Client: The target is the DUF3499 domain-containing protein from Streptomyces, and the binder is a nanobody. Each chain is numbered sequentially as shown.
Target sequence: MMPPMCAVCPDTPHADKPLSRFTLVYFRATRTYDDDWVGHPENAVWFCDDHAHLAEGLTDLTAPEALARIPAR
Starting binder: QVQLVESGGGSVQAGGSLRLSCAASGSGFRIFLMGWYRQAPGKQRELVAAIERSGYALYADFVKGRFTISRDNAKNTVYLQMNSLKPEDTAVYYCKADAQPRGTFSRAKEYWGQGTQVTVSS

This is the structural model for those sequences.
Amino acid sequence: MMPPMCAVCPDTPHADKPLSRFTLVYFRATRTYDDDWVGHPENAVWFCDDHAHLAEGLTDLTAPEALARIPAR
Amino acid sequence: QVQLVESGGGSVQAGGSLRLSCAASGSGFRIFLMGWYRQAPGKQRELVAAIERSGYALYADFVKGRFTISRDNAKNTVYLQMNSLKPEDTAVYYCKADAQPRGTFSRAKEYWGQGTQVTVSS
């Protein structure tokens, strides 16, 4: 189980940037999920509010495709 | 298509407890993250707690161990046990669920409940 971490700036929740500063963005899935599956879906990616705008308009792509279009930190 | 029904809200004196429930219904969906948000008058809606199907839970800092989120995957129901309630916890509490249509590659979408009022008097 992975804690929230921004895909762009690998920031995680802490005193100066609490969990409310993070949002989970779903991209197009690369698999289907069965009833007994548990875990974090491969297409769900955390962004902090400084970078969540970079995912706008990319949610029809898979997560690897979308992240390849987003500048590194 | 996914319907969320909250229950368990109400009025309580400071120091008291309430347990919120939210049942998700709707055939043909796989529900991933479930959680609770709250909104006090004149304030923005804020995350309280969220929980993945694995039971991995996330809490806002203001919770400080007073609330516990849990879920029953078989019933697609999430719970929020709120202890040591304070007047500043007064708000409408909303349930959220991220749901993906079964058998598809479509991304999950978020669904919201109608909200349930929690009022904590001093």
């Amino acid at each position: 189980m992975m804690p929230p971490m921004c895909a762009v700036c690998p920031d995680t929740p802490h005193a100066d940037k609490p969990l409310s500063r993070f949002t989970l963005v779903y991209f197009r899935a690369t698999r289907t999920y069965d009833d007994d599956w548990v875990g974090h879906p491969e297409n769900a990616v955390w962004f902090c509010d400084d970078h969540a705008h970079l995912a706008e308009g990319l949610t029809d792509l898979t997560a690897p495709e979308a992240l390849a279009r987003i500048p590194a930190r | 298509q996914v319907q969320l029904v909250e229950s368990g809200g109400g009025s309580v004196q400071a120091g008291g407890s309430l347990r919120l429930s939210c049942a998700a219904s709707g055939s043909g969906f796989r529900i991933f993250l479930m959680g609770w948000y709250r909104q006090a008058p004149g304030k923005q809606r804020e995350l309280v707690a969220a929980i993945e199907r694995s039971g991995y839970a996330l809490y806002a800092d203001f919770v400080k161990g007073r609330f516990t989120i849990s879920r029953d995957n078989a019933k697609n129901t999430v719970y929020l046990q709120m202890n040591s309630l304070k007047p500043e916890d007064t708000a409408v509490y909303y349930c959220k669920a991220d749901a993906q249509p079964r058998g598809t590659f479509s991304r999950a979408k978020e669904y919201w409940g109608q909200g349930t009022q929690v009022t904590v008097s001093s």
How does the starting design sit?

Consultant: Structures and outcomes alike are computed here: plausible, but untested, predictions from a structural model. In that model all three CDR loops touch the target. In CDR1, binder Arg30 forms a salt bridge with target Asp35, while binder Phe32 lies against target Tyr33, Trp37 and Pro41. In CDR2, the side chain of binder Arg53 hydrogen-bonds to the backbone of target Asp35 and Trp37, and binder Leu58 meets target Pro4 and Trp46. In CDR3, binder Asp98 hydrogen-bonds to target Tyr26, binder Arg102 pairs with target Asp35, and binder Phe105 shares a backbone-to-backbone hydrogen bond with target Ala29. Binder Arg107 reaches target Tyr26, Phe27 and Thr59.

Client: Step 1 is p.Arg30Trp/p.Arg107Pro, one substitution in CDR1 and one in CDR3. What happens when both arginines go?

Consultant: It scores below the running best, which is still the starting design. Arg30 had its salt bridge to target Asp35, and Arg107 a hydrogen bond to target Thr59. With both replaced, the model no longer settles on a docked arrangement, so there are no new contacts to compare. The pair can't be separated, and the cause stays open.

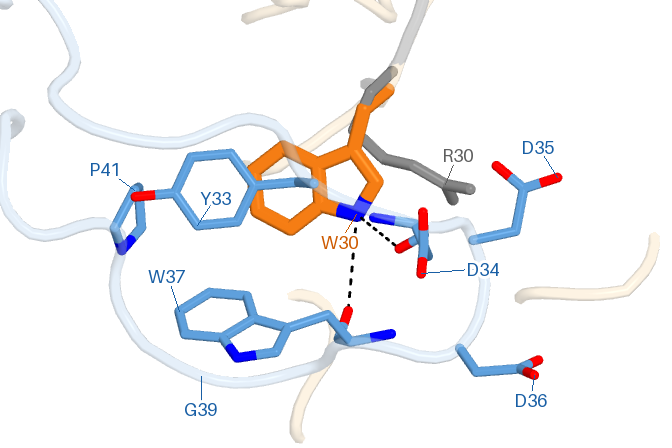
Close-up of p.Arg30Trp, with the old side chain in gray, the new one in orange, and target residues including Tyr33, Asp34, Asp35 and Trp37 in blue. Here and below, any dashes link polar atoms that lie close in one sampled model; the description keeps to bonds found in a majority of the models.

Client: Step 2 is p.Leu58Trp/p.Phe105Tyr, made on the starting design. Does more aromatic surface in CDR2, plus a hydroxyl in CDR3, help?

Consultant: No, this also scores below the running best. Tyr105 keeps everything Phe105 had, including the backbone hydrogen bond with target Ala29, and adds target Thr32. Trp58 keeps target Trp46 and gains Leu19 but gives up Pro4, and binder Glu52 loses target Met1. The bulk of Trp may suit this spot poorly, though the test doesn't isolate it.

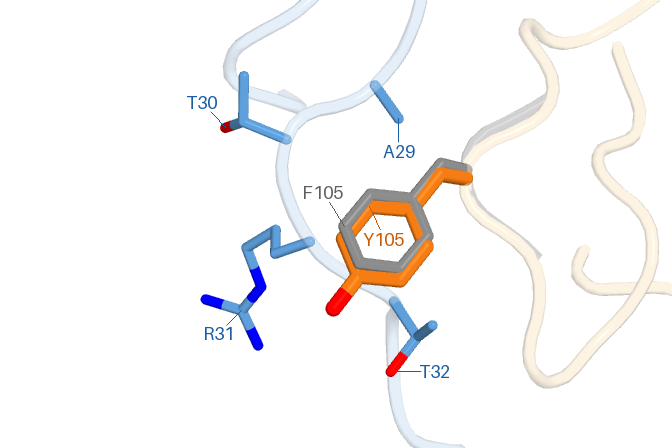
Close-up of p.Phe105Tyr beside target residues Ala29, Thr30, Arg31 and Thr32.

Client: Step 3 is p.Arg102Lys/p.Arg107Pro, both in CDR3 and again on the starting design. One keeps a positive charge and the other removes one. What is the result?

Consultant: It scores above the running best, so Lys102 and Pro107 are carried forward. Lys102 retains the salt bridge with target Asp35, as its charge would allow. Pro107 still covers target Tyr26 and Phe27 but loses Thr59. Nearby, binder Tyr56 gains a hydrogen bond to the backbone of target Met2, and Phe105 now touches target Arg28. The gain belongs to the pair, not to either substitution alone.

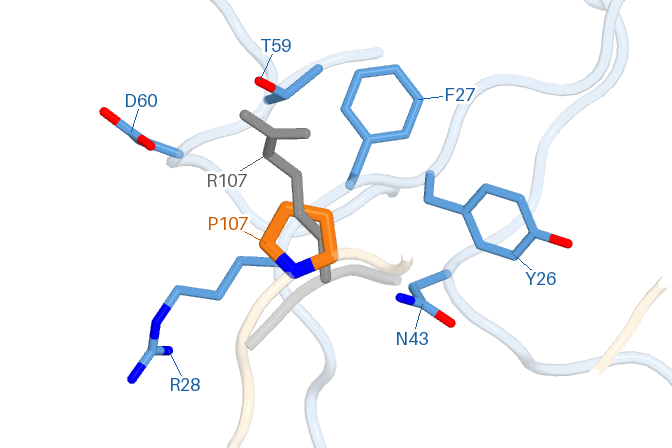
Close-up of p.Arg107Pro near target residues Tyr26, Phe27, Arg28 and Thr59.

Client: Step 4 is p.Ser54Asn/p.Asp98Ser, in CDR2 and CDR3. Are these small polar exchanges tolerated?

Consultant: Together they are not: the design scores far below the running best, and the predicted docking becomes uncertain. Ser54 had supplied a backbone-to-backbone hydrogen bond with target Val38, and Asp98 a side-chain hydrogen bond to target Tyr26. Ser98 is shorter and uncharged, so it may replace Asp98 poorly, but Asn54 could equally be at fault.

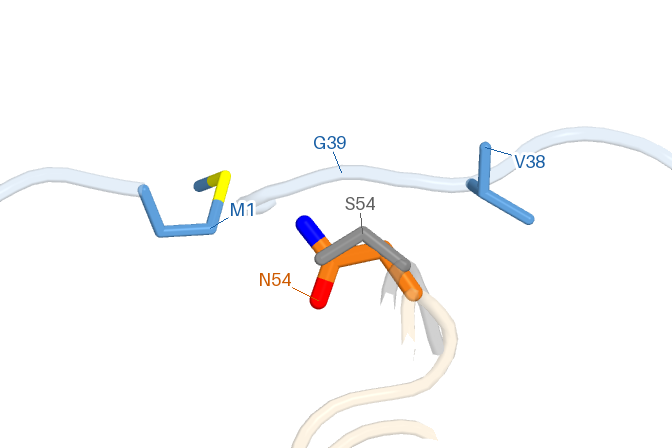
Close-up of p.Ser54Asn near target residues Met1, Val38 and Gly39.

Client: Step 5 is p.Phe105Tyr/p.Ala108Leu, so Tyr105 returns with a larger neighbour. Does the new setting suit it?

Consultant: The pair scores far below the running best, again without a settled docking arrangement. Before the change, Phe105 ran along target Arg28 through Thr32, and the small Ala108 sat against target Tyr26. Leu108 may be too large for that place. Since Tyr105 kept its contacts in step 2, Leu108 is the likelier suspect, but this isn't proven.

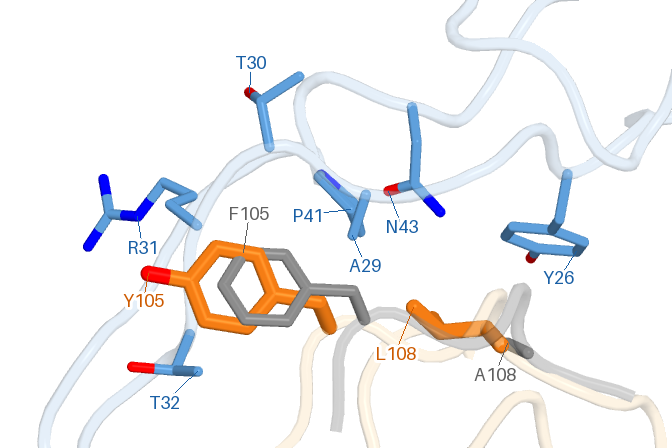
Close-up of p.Phe105Tyr/p.Ala108Leu around target residues Tyr26, Ala29, Thr30 and Arg31.

Client: Step 6 is p.Arg30Trp/p.Phe105Asn. Trp30 comes back, now on the design with Lys102 and Pro107, while CDR3 exchanges an aromatic ring for a small amide. Which way does it go?

Consultant: Up: it scores above the running best, and both substitutions are kept. Trp30 loses the salt bridge with target Asp35 but now lies against target Trp37 and Pro41, with side-chain hydrogen bonds to the backbone of Asp34 and Trp37. Asn105 drops target Thr30, Arg31 and Thr32 yet keeps Arg28 and the backbone hydrogen bond with Ala29. An aromatic side chain plausibly suits the Trp37 and Pro41 surface. As Trp30 and Pro107 now coexist in a better design, step 1 condemns neither.

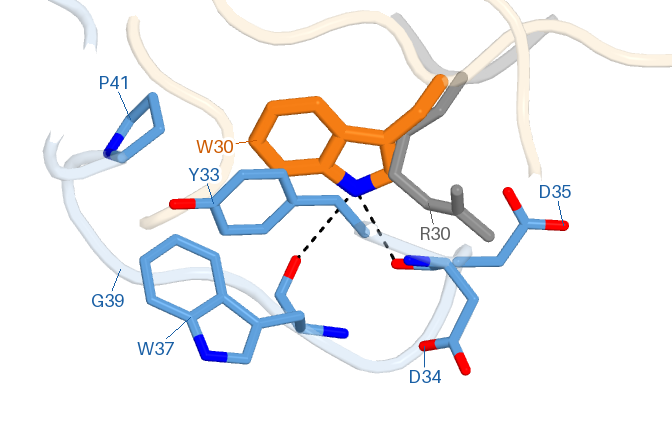
Close-up of p.Arg30Trp with target residues Tyr33, Asp34, Trp37 and Pro41.

Client: Step 7 is p.Thr104Ser/p.Lys109Glu, still in CDR3. Does trimming a methyl group and reversing a charge matter?

Consultant: Hardly: it scores level with the running best, which stays unchanged. Residue 104 only grazes target Thr32 either way, and residue 109 has no lasting target contact as Lys or as Glu. Such peripheral positions would be expected to have little influence.

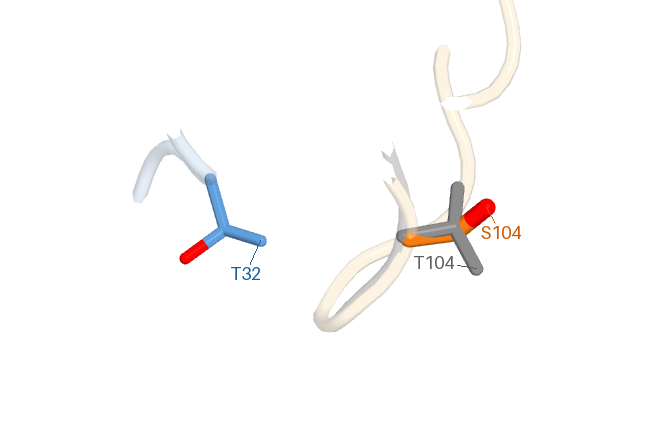
Close-up of p.Thr104Ser near target residue Thr32.

Client: Step 8 is p.Leu58Tyr/p.Glu110Tyr, which puts a tyrosine in CDR2 and another late in CDR3. What do they do?

Consultant: They score above the running best and are carried forward. Tyr58 holds the same neighbours as Leu58: target Pro4, Leu19 and Trp46. Residue 110 changes more. Glu110 had no steady contact, whereas Tyr110 lies against target Tyr26 and its side chain hydrogen-bonds to the backbone of Leu24. Binder Arg53 also gains a salt bridge with target Asp35, while binder Glu52 loses its hydrogen bond to target His40. Tyr110's new contacts may account for much of the gain, but Tyr58 came with it.

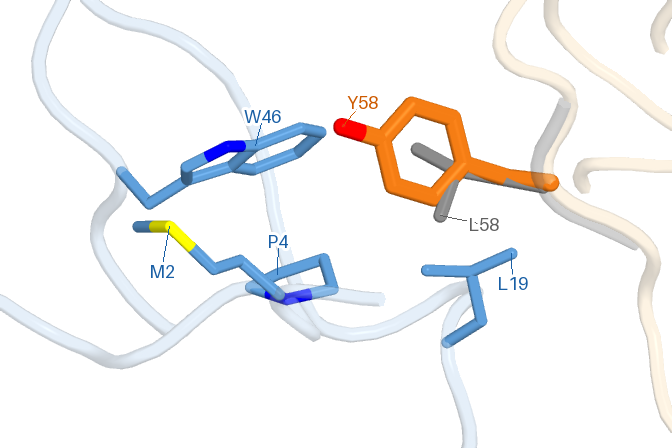
Close-up of p.Leu58Tyr beside target residues Met2, Pro4, Leu19 and Trp46.

Client: Step 9 is p.Leu33Phe/p.Tyr110Asn, enlarging a CDR1 side chain and shrinking the new CDR3 tyrosine. What is the verdict?

Consultant: The design scores far below the running best. Phe33 actually touches more than Leu33 did, adding target His40 and Trp46 to Leu24. Asn110, however, has neither the hydrogen bond to Leu24 nor the packing on Tyr26, and binder Arg53 loses its salt bridge with target Asp35. Those losses may outweigh the extra surface from Phe33.

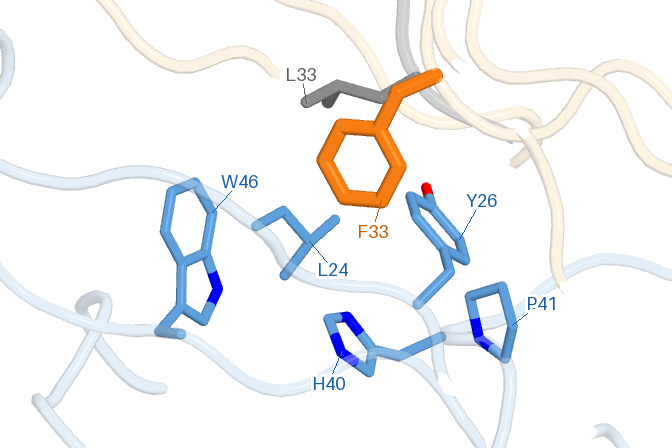
Close-up of p.Leu33Phe near target residues Leu24, His40, Pro41 and Trp46.

Client: Step 10 is p.Phe29Met/p.Lys109Glu. Glu109 returns, joined by a change in CDR1. Is there any effect?

Consultant: None worth acting on: it scores about even with the running best and isn't adopted. Neither position has a steady target contact before or after. Binder Arg53 does lose some packing on target Asp35, without a visible cost.

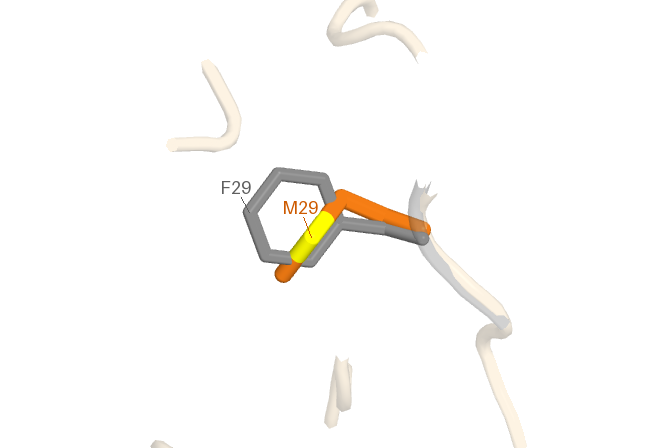
Close-up of p.Phe29Met, with no target residue near enough to be drawn.

Client: Step 11 is p.Tyr56Trp/p.Tyr110Gly, a larger ring in CDR2 and no side chain at 110. How does that fare?

Consultant: It scores below the running best. Trp56 still covers target Met1, as Tyr56 did. Gly110 loses both the hydrogen bond to target Leu24 and the contact with Tyr26, as expected when the side chain disappears. That is the clearest loss, though Trp56 was not tested separately.

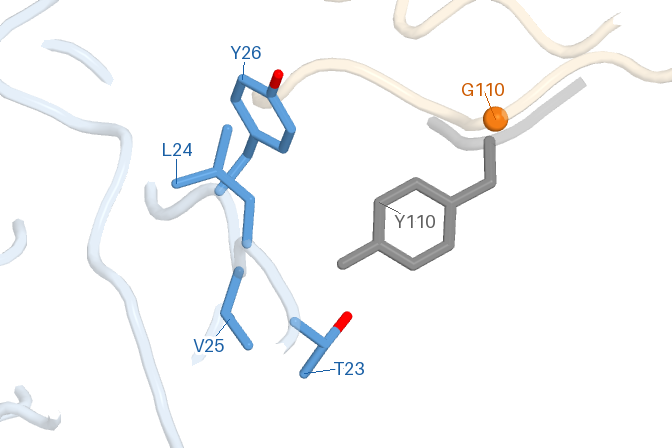
Close-up of p.Tyr110Gly near target residues Thr23, Leu24, Val25 and Tyr26.

Client: Step 12 is p.Leu33Ile/p.Gly103Ser. Both look conservative, in CDR1 and CDR3. Are they harmless?

Consultant: As a pair they are not; the design scores far below the running best. Yet Ile33 still touches target Leu24, and Ser103 brushes target Thr32 just as Gly103 did. The visible losses lie elsewhere: binder Trp30 leaves target Asp34, and binder Arg53 loses its salt bridge with Asp35. The contacts don't show why these substitutions would cause that.

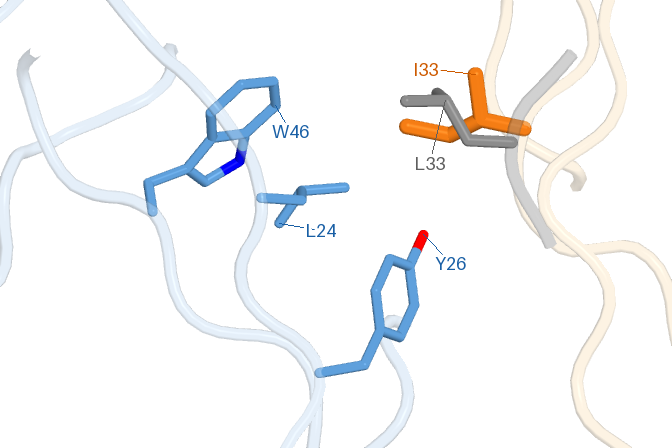
Close-up of p.Leu33Ile near target residues Leu24, Tyr26 and Trp46.

Client: Step 13 is p.Phe32Trp/p.Tyr110Leu. Can a larger ring in CDR1 make up for a greasy side chain at 110?

Consultant: It doesn't; the result scores far below the running best. Trp32 moves from target Leu24 and His40 towards Tyr26, Tyr33 and Trp37, keeping Pro41. Neighbouring Trp30 then loses target Trp37, Pro41 and its hydrogen bond to Asp34, perhaps because two bulky rings compete for one surface. Leu110 makes no steady contact, so both sites may contribute.

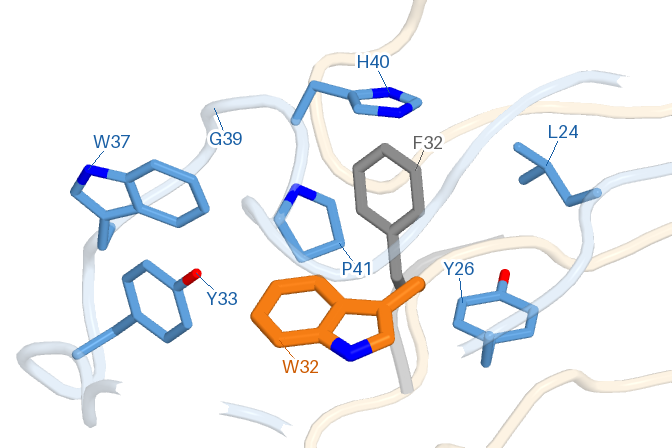
Close-up of p.Phe32Trp among target residues Leu24, Tyr33, Trp37 and Pro41.

Client: Step 14 is p.Trp30Arg/p.Tyr56Phe. It restores the original Arg30 and removes a hydroxyl from CDR2. Does the old charge still serve?

Consultant: Not in this pairing, which scores far below the running best. Arg30 keeps target Tyr33 and the hydrogen bond to the backbone of Asp34, but loses Trp37 and Pro41 and doesn't recover its former salt bridge with Asp35. Binder Arg53 loses its own bridge there too. Phe56 still meets target Met1. Losing the aromatic contact at 30 is a plausible reason, not an isolated one.

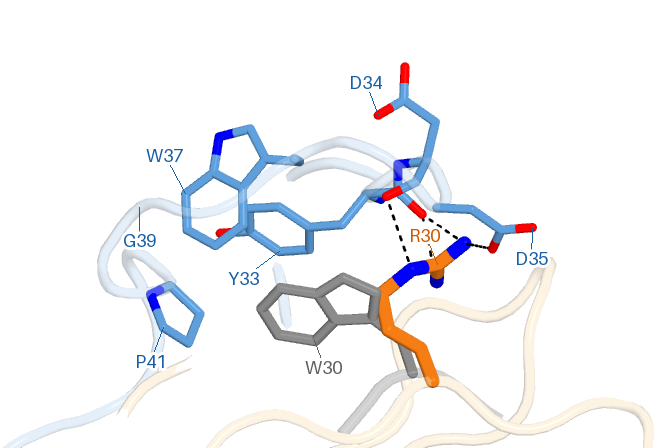
Close-up of p.Trp30Arg near target residues Tyr33, Asp34, Trp37 and Pro41.

Client: Step 15 is p.Arg53Ala/p.Asn105Val, removing a charge from CDR2 and an amide from CDR3. What follows?

Consultant: The design scores far below the running best, and its docking is no longer predicted with confidence. Arg53 had bridged to target Asp35 and hydrogen-bonded to the backbone of Asp35 and Trp37; Ala53 has no side chain capable of either. Asn105 had held target Ala29 through a backbone hydrogen bond. Losing Arg53 is a likely cause, but Val105 can't be cleared.

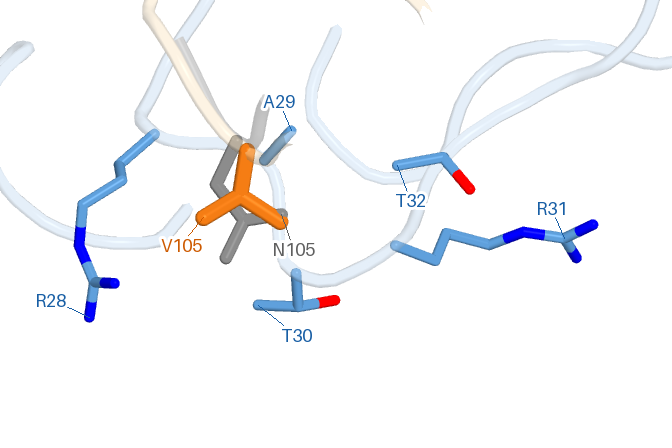
Close-up of p.Asn105Val beside target residues Arg28, Ala29, Thr30 and Arg31.

Client: Step 16 is p.Leu33Met/p.Pro107Tyr. Does a flexible side chain in CDR1 with an aromatic one at 107 do better?

Consultant: No, it scores below the running best. Met33 trades target Leu24 for Trp46. Tyr107 leaves target Tyr26 and Phe27 for Arg28 and Asp60. Binder Ser106 gains a backbone hydrogen bond with target Ala29, but Arg53 again loses its salt bridge with Asp35. Tyr107's size may displace it from the surface Pro107 covers; the share due to Met33 is unknown.

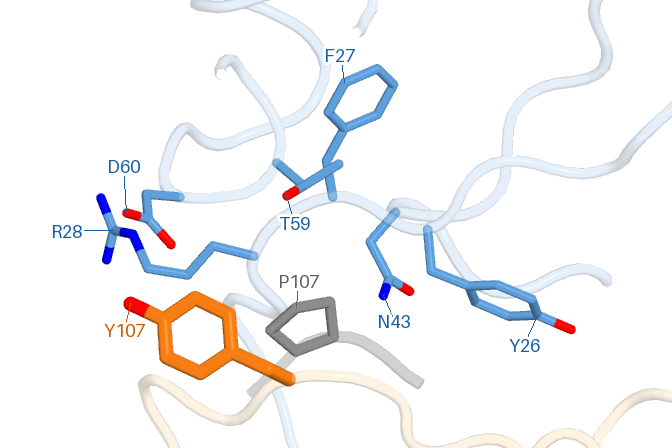
Close-up of p.Pro107Tyr near target residues Tyr26, Phe27, Arg28 and Asp60.

Client: Step 17 is p.Lys96Met/p.Asn105Arg, which takes a positive charge from one CDR3 position and adds one at another. Is that a fair exchange?

Consultant: It scores far below the running best, with no reliable docking predicted. Lys96 only skimmed target Thr23, while Asn105 sat on Ala29. Arg105 would bring positive charge close to target Arg28 and Arg31, so repulsion is a reasonable guess, though Met96 changed as well.

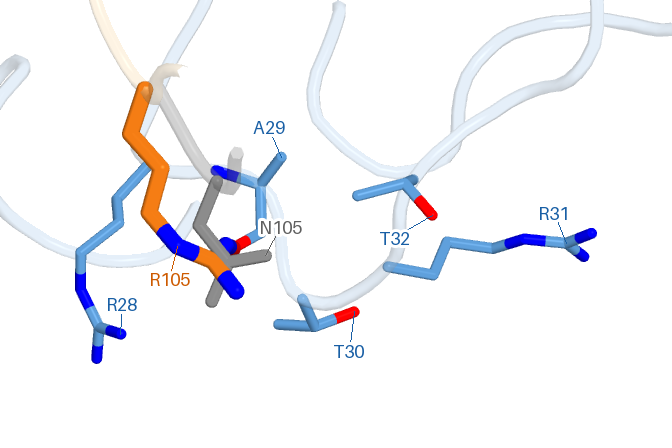
Close-up of p.Asn105Arg near target residues Arg28, Ala29, Thr30 and Arg31.

Client: Step 18 is p.Gly103Phe/p.Tyr110Val. Does a large ring at 103 compensate for a small side chain at 110?

Consultant: It scores below the running best. Phe103 merely brushes target Thr32, no more than Gly103 did. Val110 makes no steady contact, so the hydrogen bond to target Leu24 and the packing on Tyr26 vanish; Val has no polar group with which to replace that bond. Binder Arg53 also loses its salt bridge with Asp35.

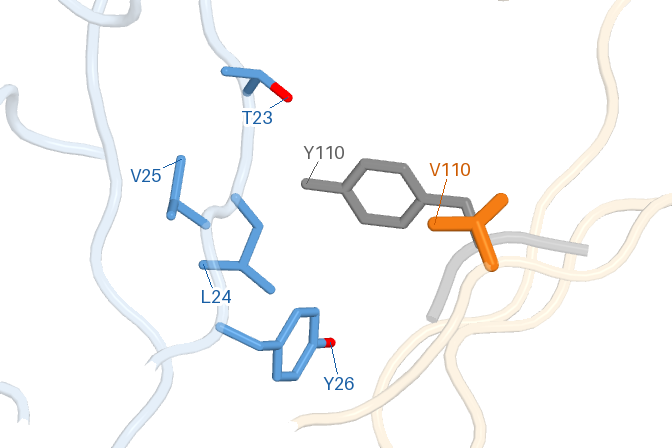
Close-up of p.Tyr110Val near target residues Thr23, Leu24, Val25 and Tyr26.

Client: Which design stands at the end, and how far has it come?

Consultant: The design from step 8 remains the best. It carries Trp30, Tyr58, Lys102, Asn105, Pro107 and Tyr110, and scores far above the start, with moderate confidence in its predicted interface.
Final binder: QVQLVESGGGSVQAGGSLRLSCAASGSGFWIFLMGWYRQAPGKQRELVAAIERSGYAYYADFVKGRFTISRDNAKNTVYLQMNSLKPEDTAVYYCKADAQPKGTNSPAKYYWGQGTQVTVSS

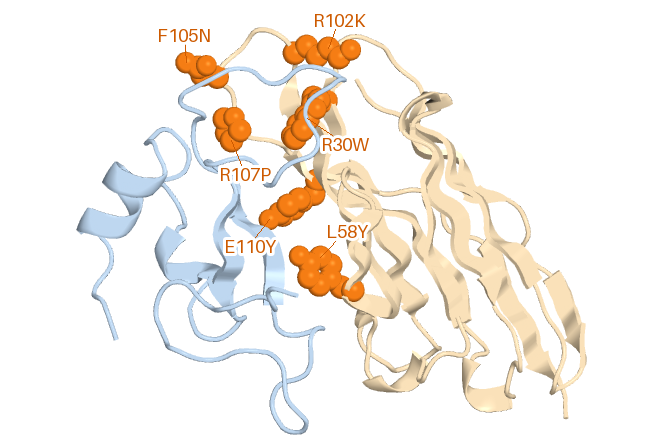
The whole final complex, target in pale blue and binder in pale orange, with the side chains that differ from the start as orange spheres.

Client: What does this target want from a binder?

Consultant: The predictions favor an aromatic side chain at binder 30, against target Trp37 and Pro41, and a positive charge at binder 53 and 102, facing target Asp35. At 110 they favor tyrosine, which both packs on target Tyr26 and hydrogen-bonds to Leu24. Asn, Gly, Leu and Val there all lost those contacts and scored lower, though always beside a second substitution.

Tyr at 58 looks better placed than Trp, and compact Pro at 107 better than Tyr. At 105, Asn serves well; Tyr, Val and Arg all appeared in weaker pairs. It seems wise to keep Leu33, Phe32, Ser54, Asp98 and the small Ala108, since every pair that altered them scored lower, but none was tested alone. Positions 29, 104 and 109 appear free to vary within the changes tried. Above all, the predictions advise against giving up the Arg53 and Tyr110 contacts for extra bulk elsewhere.